Substitutions in a minibinder designed against RsfS

The target was the ribosomal silencing factor RsfS from a Planctomycetota bacterium.

Target sequence: MPDETPEPRRLNCSSRQLALYAAARMLDKGGEDVAVLALVPGTRIFDYIVLASGRSERQTTTLAAEVYHFCKRHQIPHRPVEGAQGWRVVDCFDVVVHAFTEEQRAYYDLDHLWSDAETLDLARELPLLPPVDDDEDTAG

Starting minibinder sequence: MKKYFKNADGFARVILRRVLEYGPEVLREIFGDNDEFDDIFEELRSMSEEEALELVKDVIVYFLKR

The two are predicted to dock like this:
Amino acid sequence: MPDETPEPRRLNCSSRQLALYAAARMLDKGGEDVAVLALVPGTRIFDYIVLASGRSERQTTTLAAEVYHFCKRHQIPHRPVEGAQGWRVVDCFDVVVHAFTEEQRAYYDLDHLWSDAETLDLARELPLLPPVDDDEDTAG
Amino acid sequence: MKKYFKNADGFARVILRRVLEYGPEVLREIFGDNDEFDDIFEELRSMSEEEALELVKDVIVYFLKR
């Protein structure tokens, strides 16, 4: 018998939801000072930037890997984790995710680069995310 | 050499991909208006990838550190 065709594995989500899912995943892995910035509509570069601090260079890799694995599991377009120790990047095209050590984040102050961007209220928006079926998720 | 300069590699790769795909307006959207961005774009197009990444890292450091 052929394998049962499962429901599409691609998560049907907006770019805003993807940014929020990435933020939530990094929070679950101990990321600190997690922020999502919404860029001005109509730009061509990306729609959202997600920022998180890790306690060590190793944790920055763990945070970025968590986002990478989330995208891979749910067939969300993405590139492999890029960057050097202490600053890892996951390019999800409409959403770009940055995991820094606190030292490197303070040095570059990337949040300042987009002073006109909307900073999302994660406490308000994360509870509104649709649950996601995942091996390690408790989504109902 | 600044150790933090090397660490901008990941973001530089994102920027370079967007600039080469969409043109110099990408630099303006990220860093704000600047008269040099058309020239920077033409340089990026004529360089090897390694050289272009180094130039993009210079741009990142300049705008983030002034």

All structures and effects reported here were computed predictions, not measurements.

The first step, Val26Gln, placed a longer, polar side chain in the binder's second helix, where valine had rested against Ile45 of the target. Predicted binding moved downward, and the starting sequence remained the best design so far. Glutamine still lay against Ile45, so the cost may have come from fitting its extra length and amide group beside a hydrophobic residue.

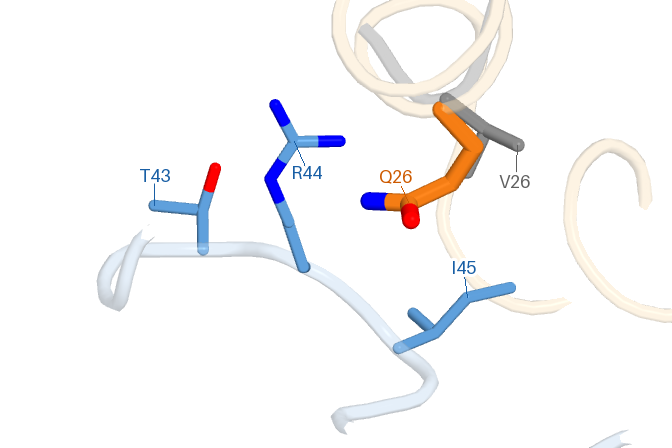
Val26Gln, with the old side chain in gray, the new one in orange and target residues Thr43, Arg44 and Ile45 in blue. Throughout, dashed lines are the polar contacts of just the one model drawn; the discussion ignores those that don't recur across predictions.

Lys3Pro, near the beginning of the first helix, replaced a lysine that formed a salt bridge with target Glu103. In terms of predicted binding, this was neither a gain nor a loss, and it was not kept. Proline made no steady contact with the target, suggesting that the salt bridge had contributed little.

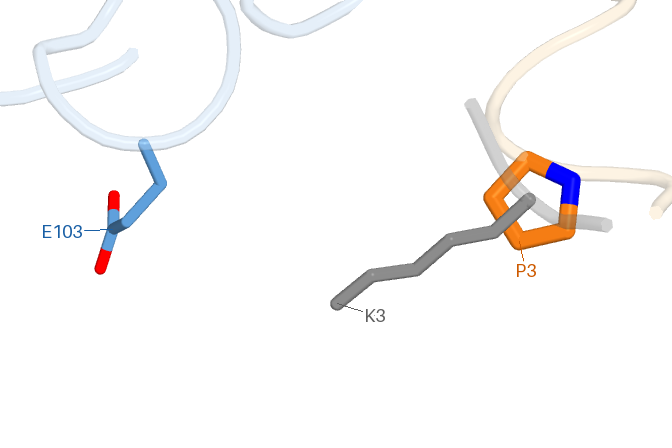
Lys3Pro beside target Glu103.

Glu29Lys reversed the charge of a second-helix residue that lay against target Ile45. The variant was predicted to keep its affinity and was not carried forward. Lysine leaned on target Thr43 instead, apparently exchanging one contact with this loop for another of similar value.

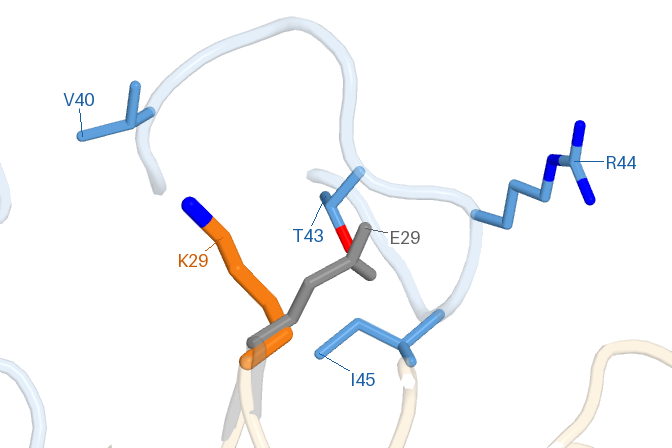
Glu29Lys with target Val40, Thr43, Arg44 and Ile45.

Ile30Leu moved the branch point of the next binder side chain, which also touched target Ile45. The substitution left computed affinity about the same, and isoleucine stayed. Leucine reached both Ile45 and Trp114 of the target, while binder Ala8 lost contact with target Trp87, changes that may have offset each other.

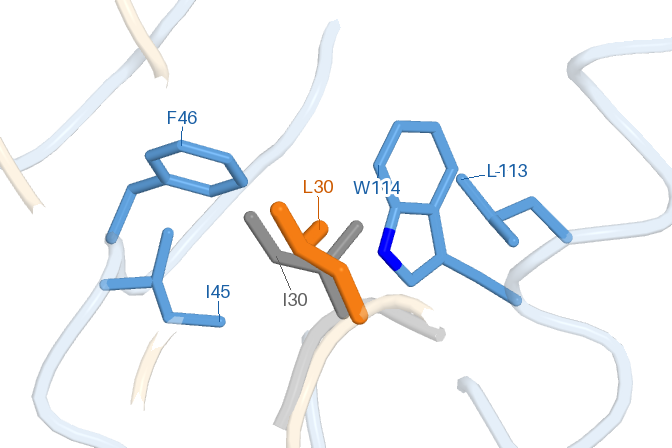
Ile30Leu with target Ile45, Phe46, Leu113 and Trp114.

Arg18Leu replaced a first-helix arginine that formed a salt bridge with target Asp91, hydrogen-bonded to the target backbone at Ile45 and Phe93, and lay against Ile45. After this substitution, the modelled binder held the target far more loosely than the best design so far, so arginine was retained. Leucine touched target Ile45 and Phe46 but could supply none of the polar bonds, and neighbouring binder Arg17 lost its salt bridge to target Glu82. Hydrophobic contact seemed a poor replacement for a guanidinium group that tied several parts of the target together.

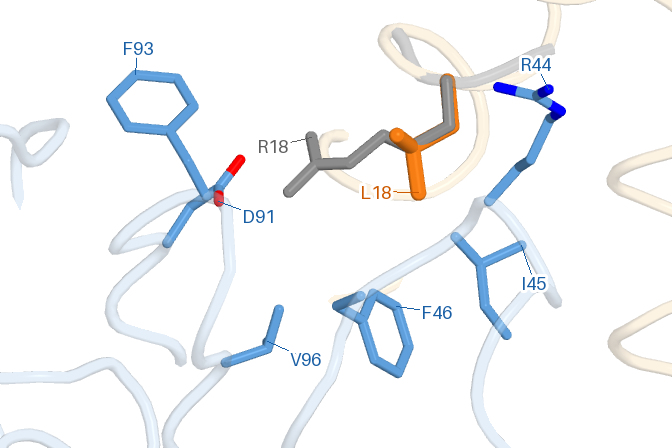
Arg18Leu with target Ile45, Phe46, Asp91 and Phe93.

Ala8Val enlarged a small first-helix residue that sat against target Trp87. With it applied, predicted binding was maintained, and the design kept alanine. Valine touched target Tyr108 as well as Trp87, so the site appeared to have room for a little more hydrophobic bulk without rewarding it.

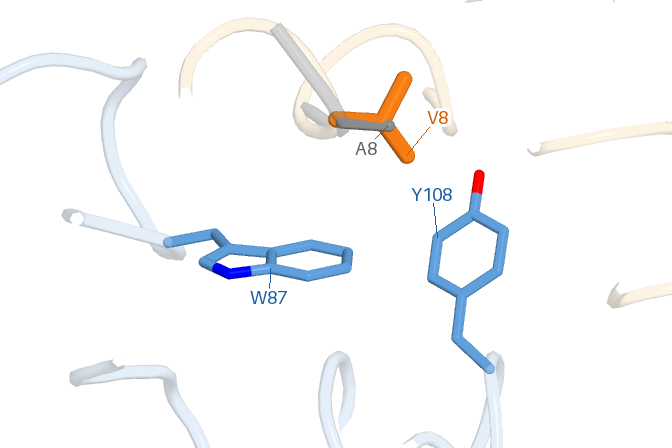
Ala8Val with target Trp87 and Tyr108.

Phe11Tyr added a hydroxyl to a first-helix ring nestled among target Trp87, His98, Leu110 and Trp114. The predicted effect on binding was downward, and the substitution was dropped. Tyrosine kept the other contacts but lost Trp114, which met binder Ile30 instead. The hydroxyl was probably awkward to accommodate in this largely hydrophobic pocket.

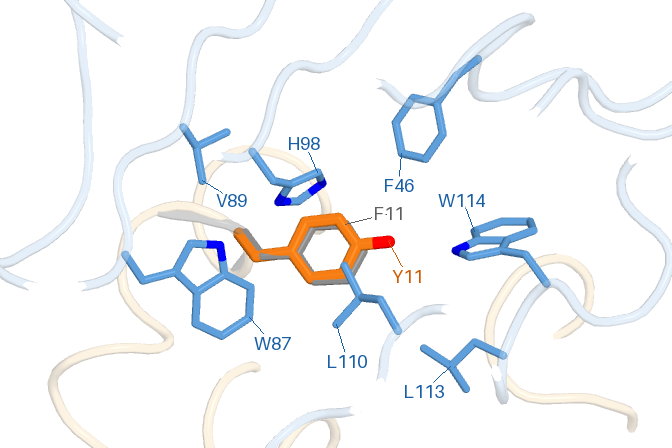
Phe11Tyr among target Trp87, His98, Leu110 and Trp114.

Asn7Ser shortened a first-helix residue that touched target Gln104 and hydrogen-bonded to it. For computed binding, this was neither an advance nor a setback, and asparagine remained. Serine preserved the hydrogen bond and lay against target Gln85, so the smaller polar group seemed an adequate stand-in.

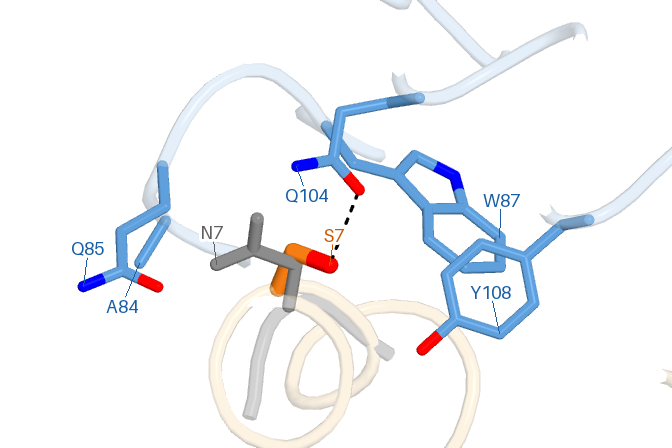
Asn7Ser with target Gln85, Trp87 and Gln104.

Arg17Met removed the charge from a first-helix residue that formed salt bridges with target Glu82 and Asp91 while lying against the similarly charged target Arg79. The variant lost affinity in the prediction and was discarded. Methionine kept the contact with Arg79 but neither salt bridge, although binder Arg13 now paired with Glu82. Attraction to the acidic residues had presumably outweighed any repulsion from Arg79.

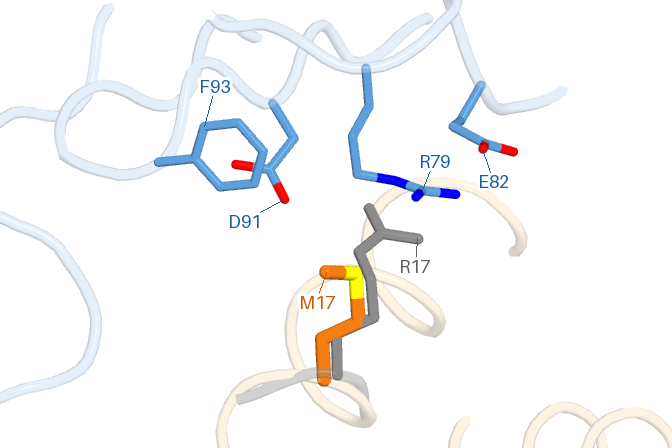
Arg17Met with target Arg79, Glu82, Asp91 and Phe93.

Phe11Val put a small, branched side chain in place of the ring that contacted target Trp87, His98, Leu110 and Trp114. The substitution severely compromised predicted affinity and was not kept. Valine still touched Trp87 and His98 but fell short of Leu110 and Trp114. It probably left much of the pocket empty, implying that the position needed size as well as hydrophobicity.

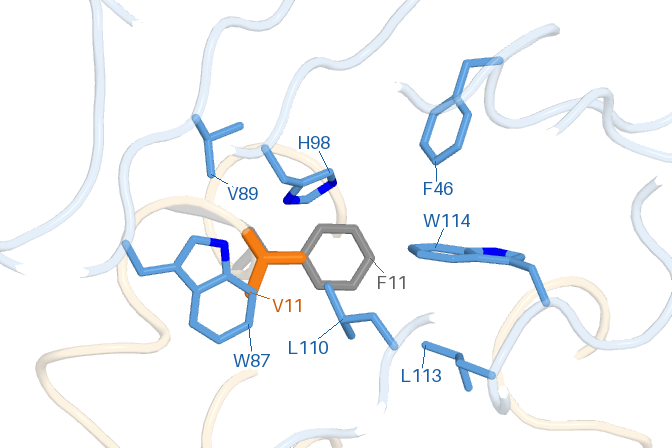
Phe11Val among target Trp87, His98, Leu110 and Trp114.

Lys2Arg exchanged one positive residue for another at the start of the first helix, where lysine had no stable contact with the target. Afterward, the binder was expected to hold on about as tightly as the best design so far, which stayed unchanged. Arginine found no lasting partner either, consistent with a position outside the interface.

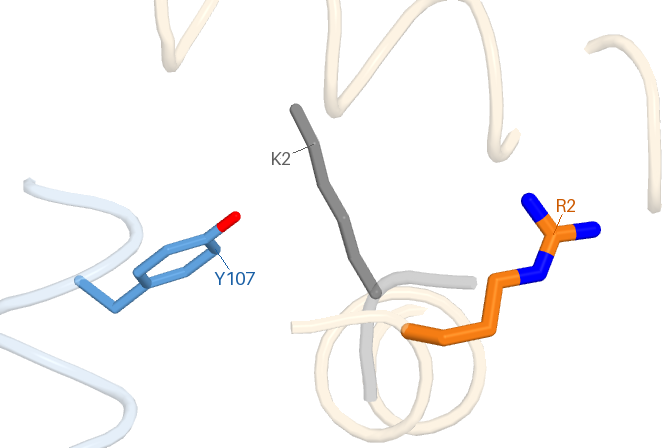
Lys2Arg with target Tyr107.

Asn7Pro removed the amide through which the binder's first helix hydrogen-bonded to target Gln104. With proline in place, modelled binding was maintained, though the substitution was not adopted. Proline only grazed target Trp87 and Gln104. Together with the serine result, this suggested that the hydrogen bond was dispensable.

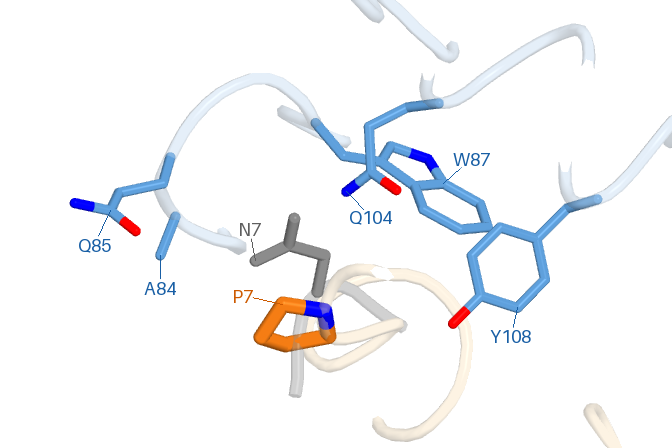
Asn7Pro with target Gln85, Trp87 and Gln104.

Arg17Gln placed a neutral amide where the binder's arginine had bridged target Glu82 and Asp91 and rested on target Arg79. Predicted binding fell steeply, and arginine was again retained. Glutamine made only glancing contact with Asp91, and a new salt bridge from binder Arg13 to Glu82 evidently did not compensate. It may have fared worse than methionine because it gave up the packing against Arg79 along with the charge.

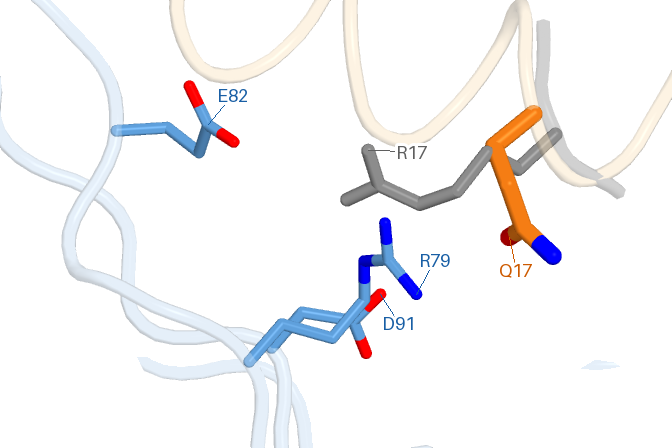
Arg17Gln with target Arg79, Glu82 and Asp91.

Ala8Asp introduced a negative charge where the binder's methyl group had met target Trp87. In terms of predicted binding, it was a setback from the best design so far and was dropped. Aspartate still lay against Trp87. Since valine had been tolerated, the likely cause was the cost of shielding a carboxylate from water, more than the added size.

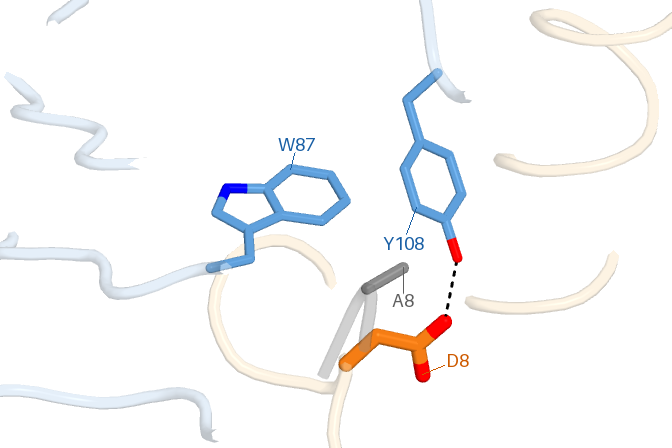
Ala8Asp with target Trp87 and Tyr108.

Phe31Tyr added a hydroxyl to a second-helix ring that touched target Leu113. The variant was computed to lose affinity, so phenylalanine stayed. Tyrosine touched the same leucine, and the contacts did not explain the loss.

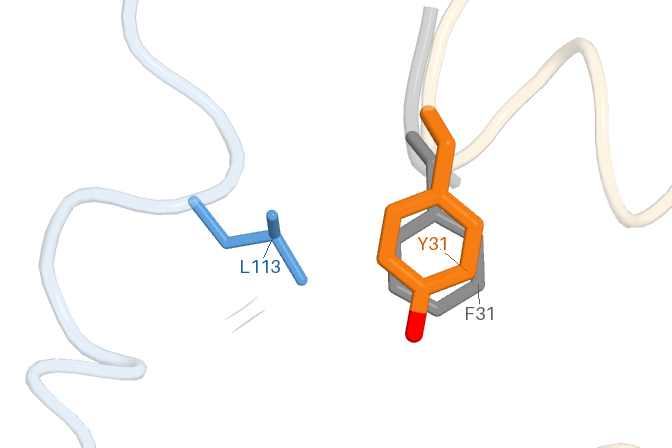
Phe31Tyr beside target Leu113.

Phe11Trp enlarged the binder's aromatic side chain in the pocket formed by target Trp87, His98, Leu110 and Trp114. The substitution boosted predicted affinity and became part of the best design so far. Tryptophan kept all of these partners and also reached target Phe46. Elsewhere, binder Glu29 gained a backbone hydrogen bond to Trp114 and binder Ile60 settled against target Tyr108, while binder Phe31 parted from target Leu113 and binder Lys65 lost its hydrogen bond to the backbone of target Tyr107. The indole probably filled the pocket more completely, offering the broad hydrophobic surface that valine lacked without the projecting hydroxyl of tyrosine.

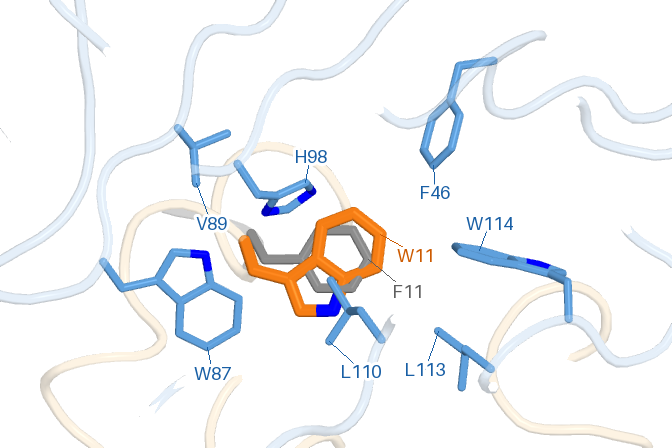
Phe11Trp among target Phe46, Trp87, His98, Leu110 and Trp114.

Val26Ala, made in the design carrying Trp11, trimmed the second-helix residue that rested on target Ile45. After this step, the binder was predicted to grip the target more tightly than the best design so far, and alanine was carried forward too. Alanine itself scarcely reached Ile45, but binder Glu29 now lay against that residue and hydrogen-bonded to its backbone. A smaller side chain may have let the helix sit closer to the target loop, which would also fit the loss seen with the longer glutamine.

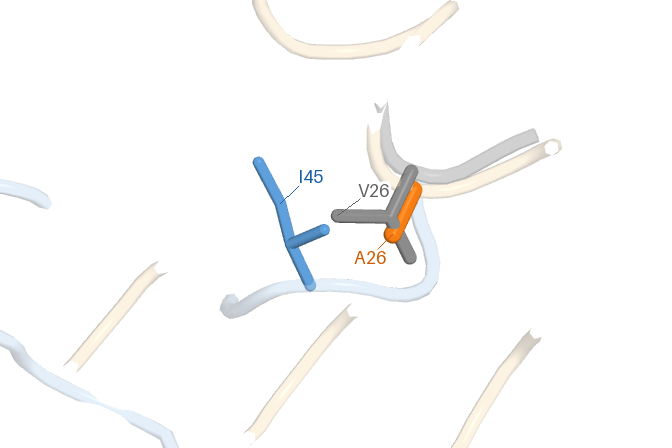
Val26Ala beside target Ile45.

Tyr4His changed a first-helix residue whose contact in this design was a backbone hydrogen bond to target Tyr108. With it applied, binding was expected to be maintained, and tyrosine was kept. Histidine preserved that bond and also touched target Tyr107. An interaction made through the backbone would plausibly be indifferent to which ring was attached.

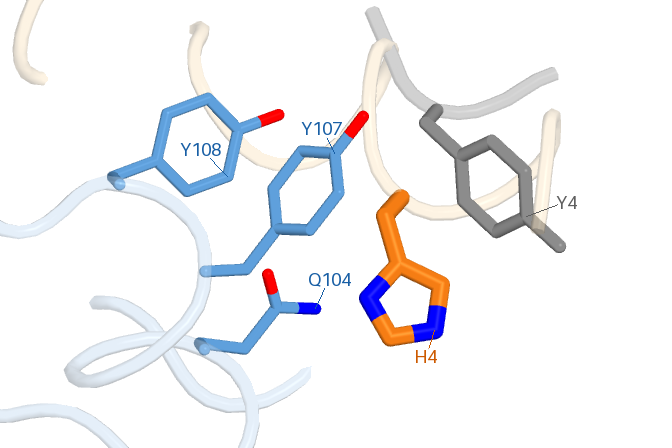
Tyr4His with target Gln104, Tyr107 and Tyr108.

Ile60Thr put a smaller, polar residue in the binder's fourth helix, where isoleucine lay against target Tyr108. Computed binding went down, and the substitution was discarded. Threonine had no steady contact with the target, the contacts of binder Leu64 and Lys65 rearranged, and binder Glu29 lost its backbone hydrogen bond to target Trp114. The hydrophobic contact with Tyr108 had probably helped to seat the binder as a whole.

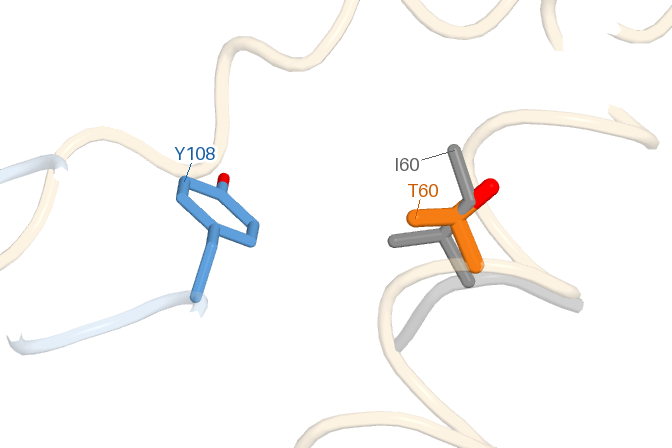
Ile60Thr beside target Tyr108.

The best design overall combined Phe11Trp and Val26Ala. It was predicted to bind far better than the starting design, and its interface was modelled with confidence.

Final sequence: MKKYFKNADGWARVILRRVLEYGPEALREIFGDNDEFDDIFEELRSMSEEEALELVKDVIVYFLKR

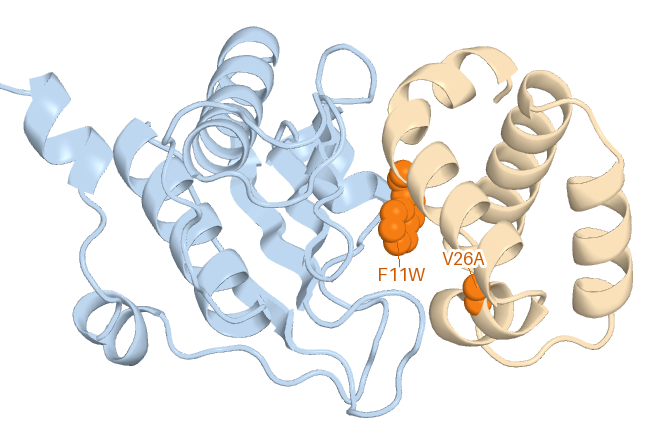
The final complex, with the target in pale blue, the binder in pale orange and the side chains introduced by Phe11Trp and Val26Ala as orange spheres.

Taken together, the predictions favored a binder anchored through positions 11, 17 and 18 of its first helix. Position 11 did best with a large aromatic side chain, tryptophan, in the pocket lined by target Phe46, Trp87, His98, Leu110 and Trp114. Positions 17 and 18 favored arginine, whose reach and charge suited target Glu82 and Asp91 and which, at 18, also bonded to the target backbone. Around these anchors, the predictions preferred a small residue at binder position 26 beside target Ile45, a small nonpolar one at 8 against target Trp87, and a hydrophobic one at 60 against target Tyr108.

Binder positions 2, 3, 4, 7, 29 and 30 tolerated the substitutions tried without predicted benefit. The changes that the predictions disfavored were replacing either anchoring arginine with a neutral residue, shrinking position 11, adding a hydroxyl to the ring at 11 or 31, and bringing charged or polar groups to the hydrophobic contacts at 8, 26 and 60.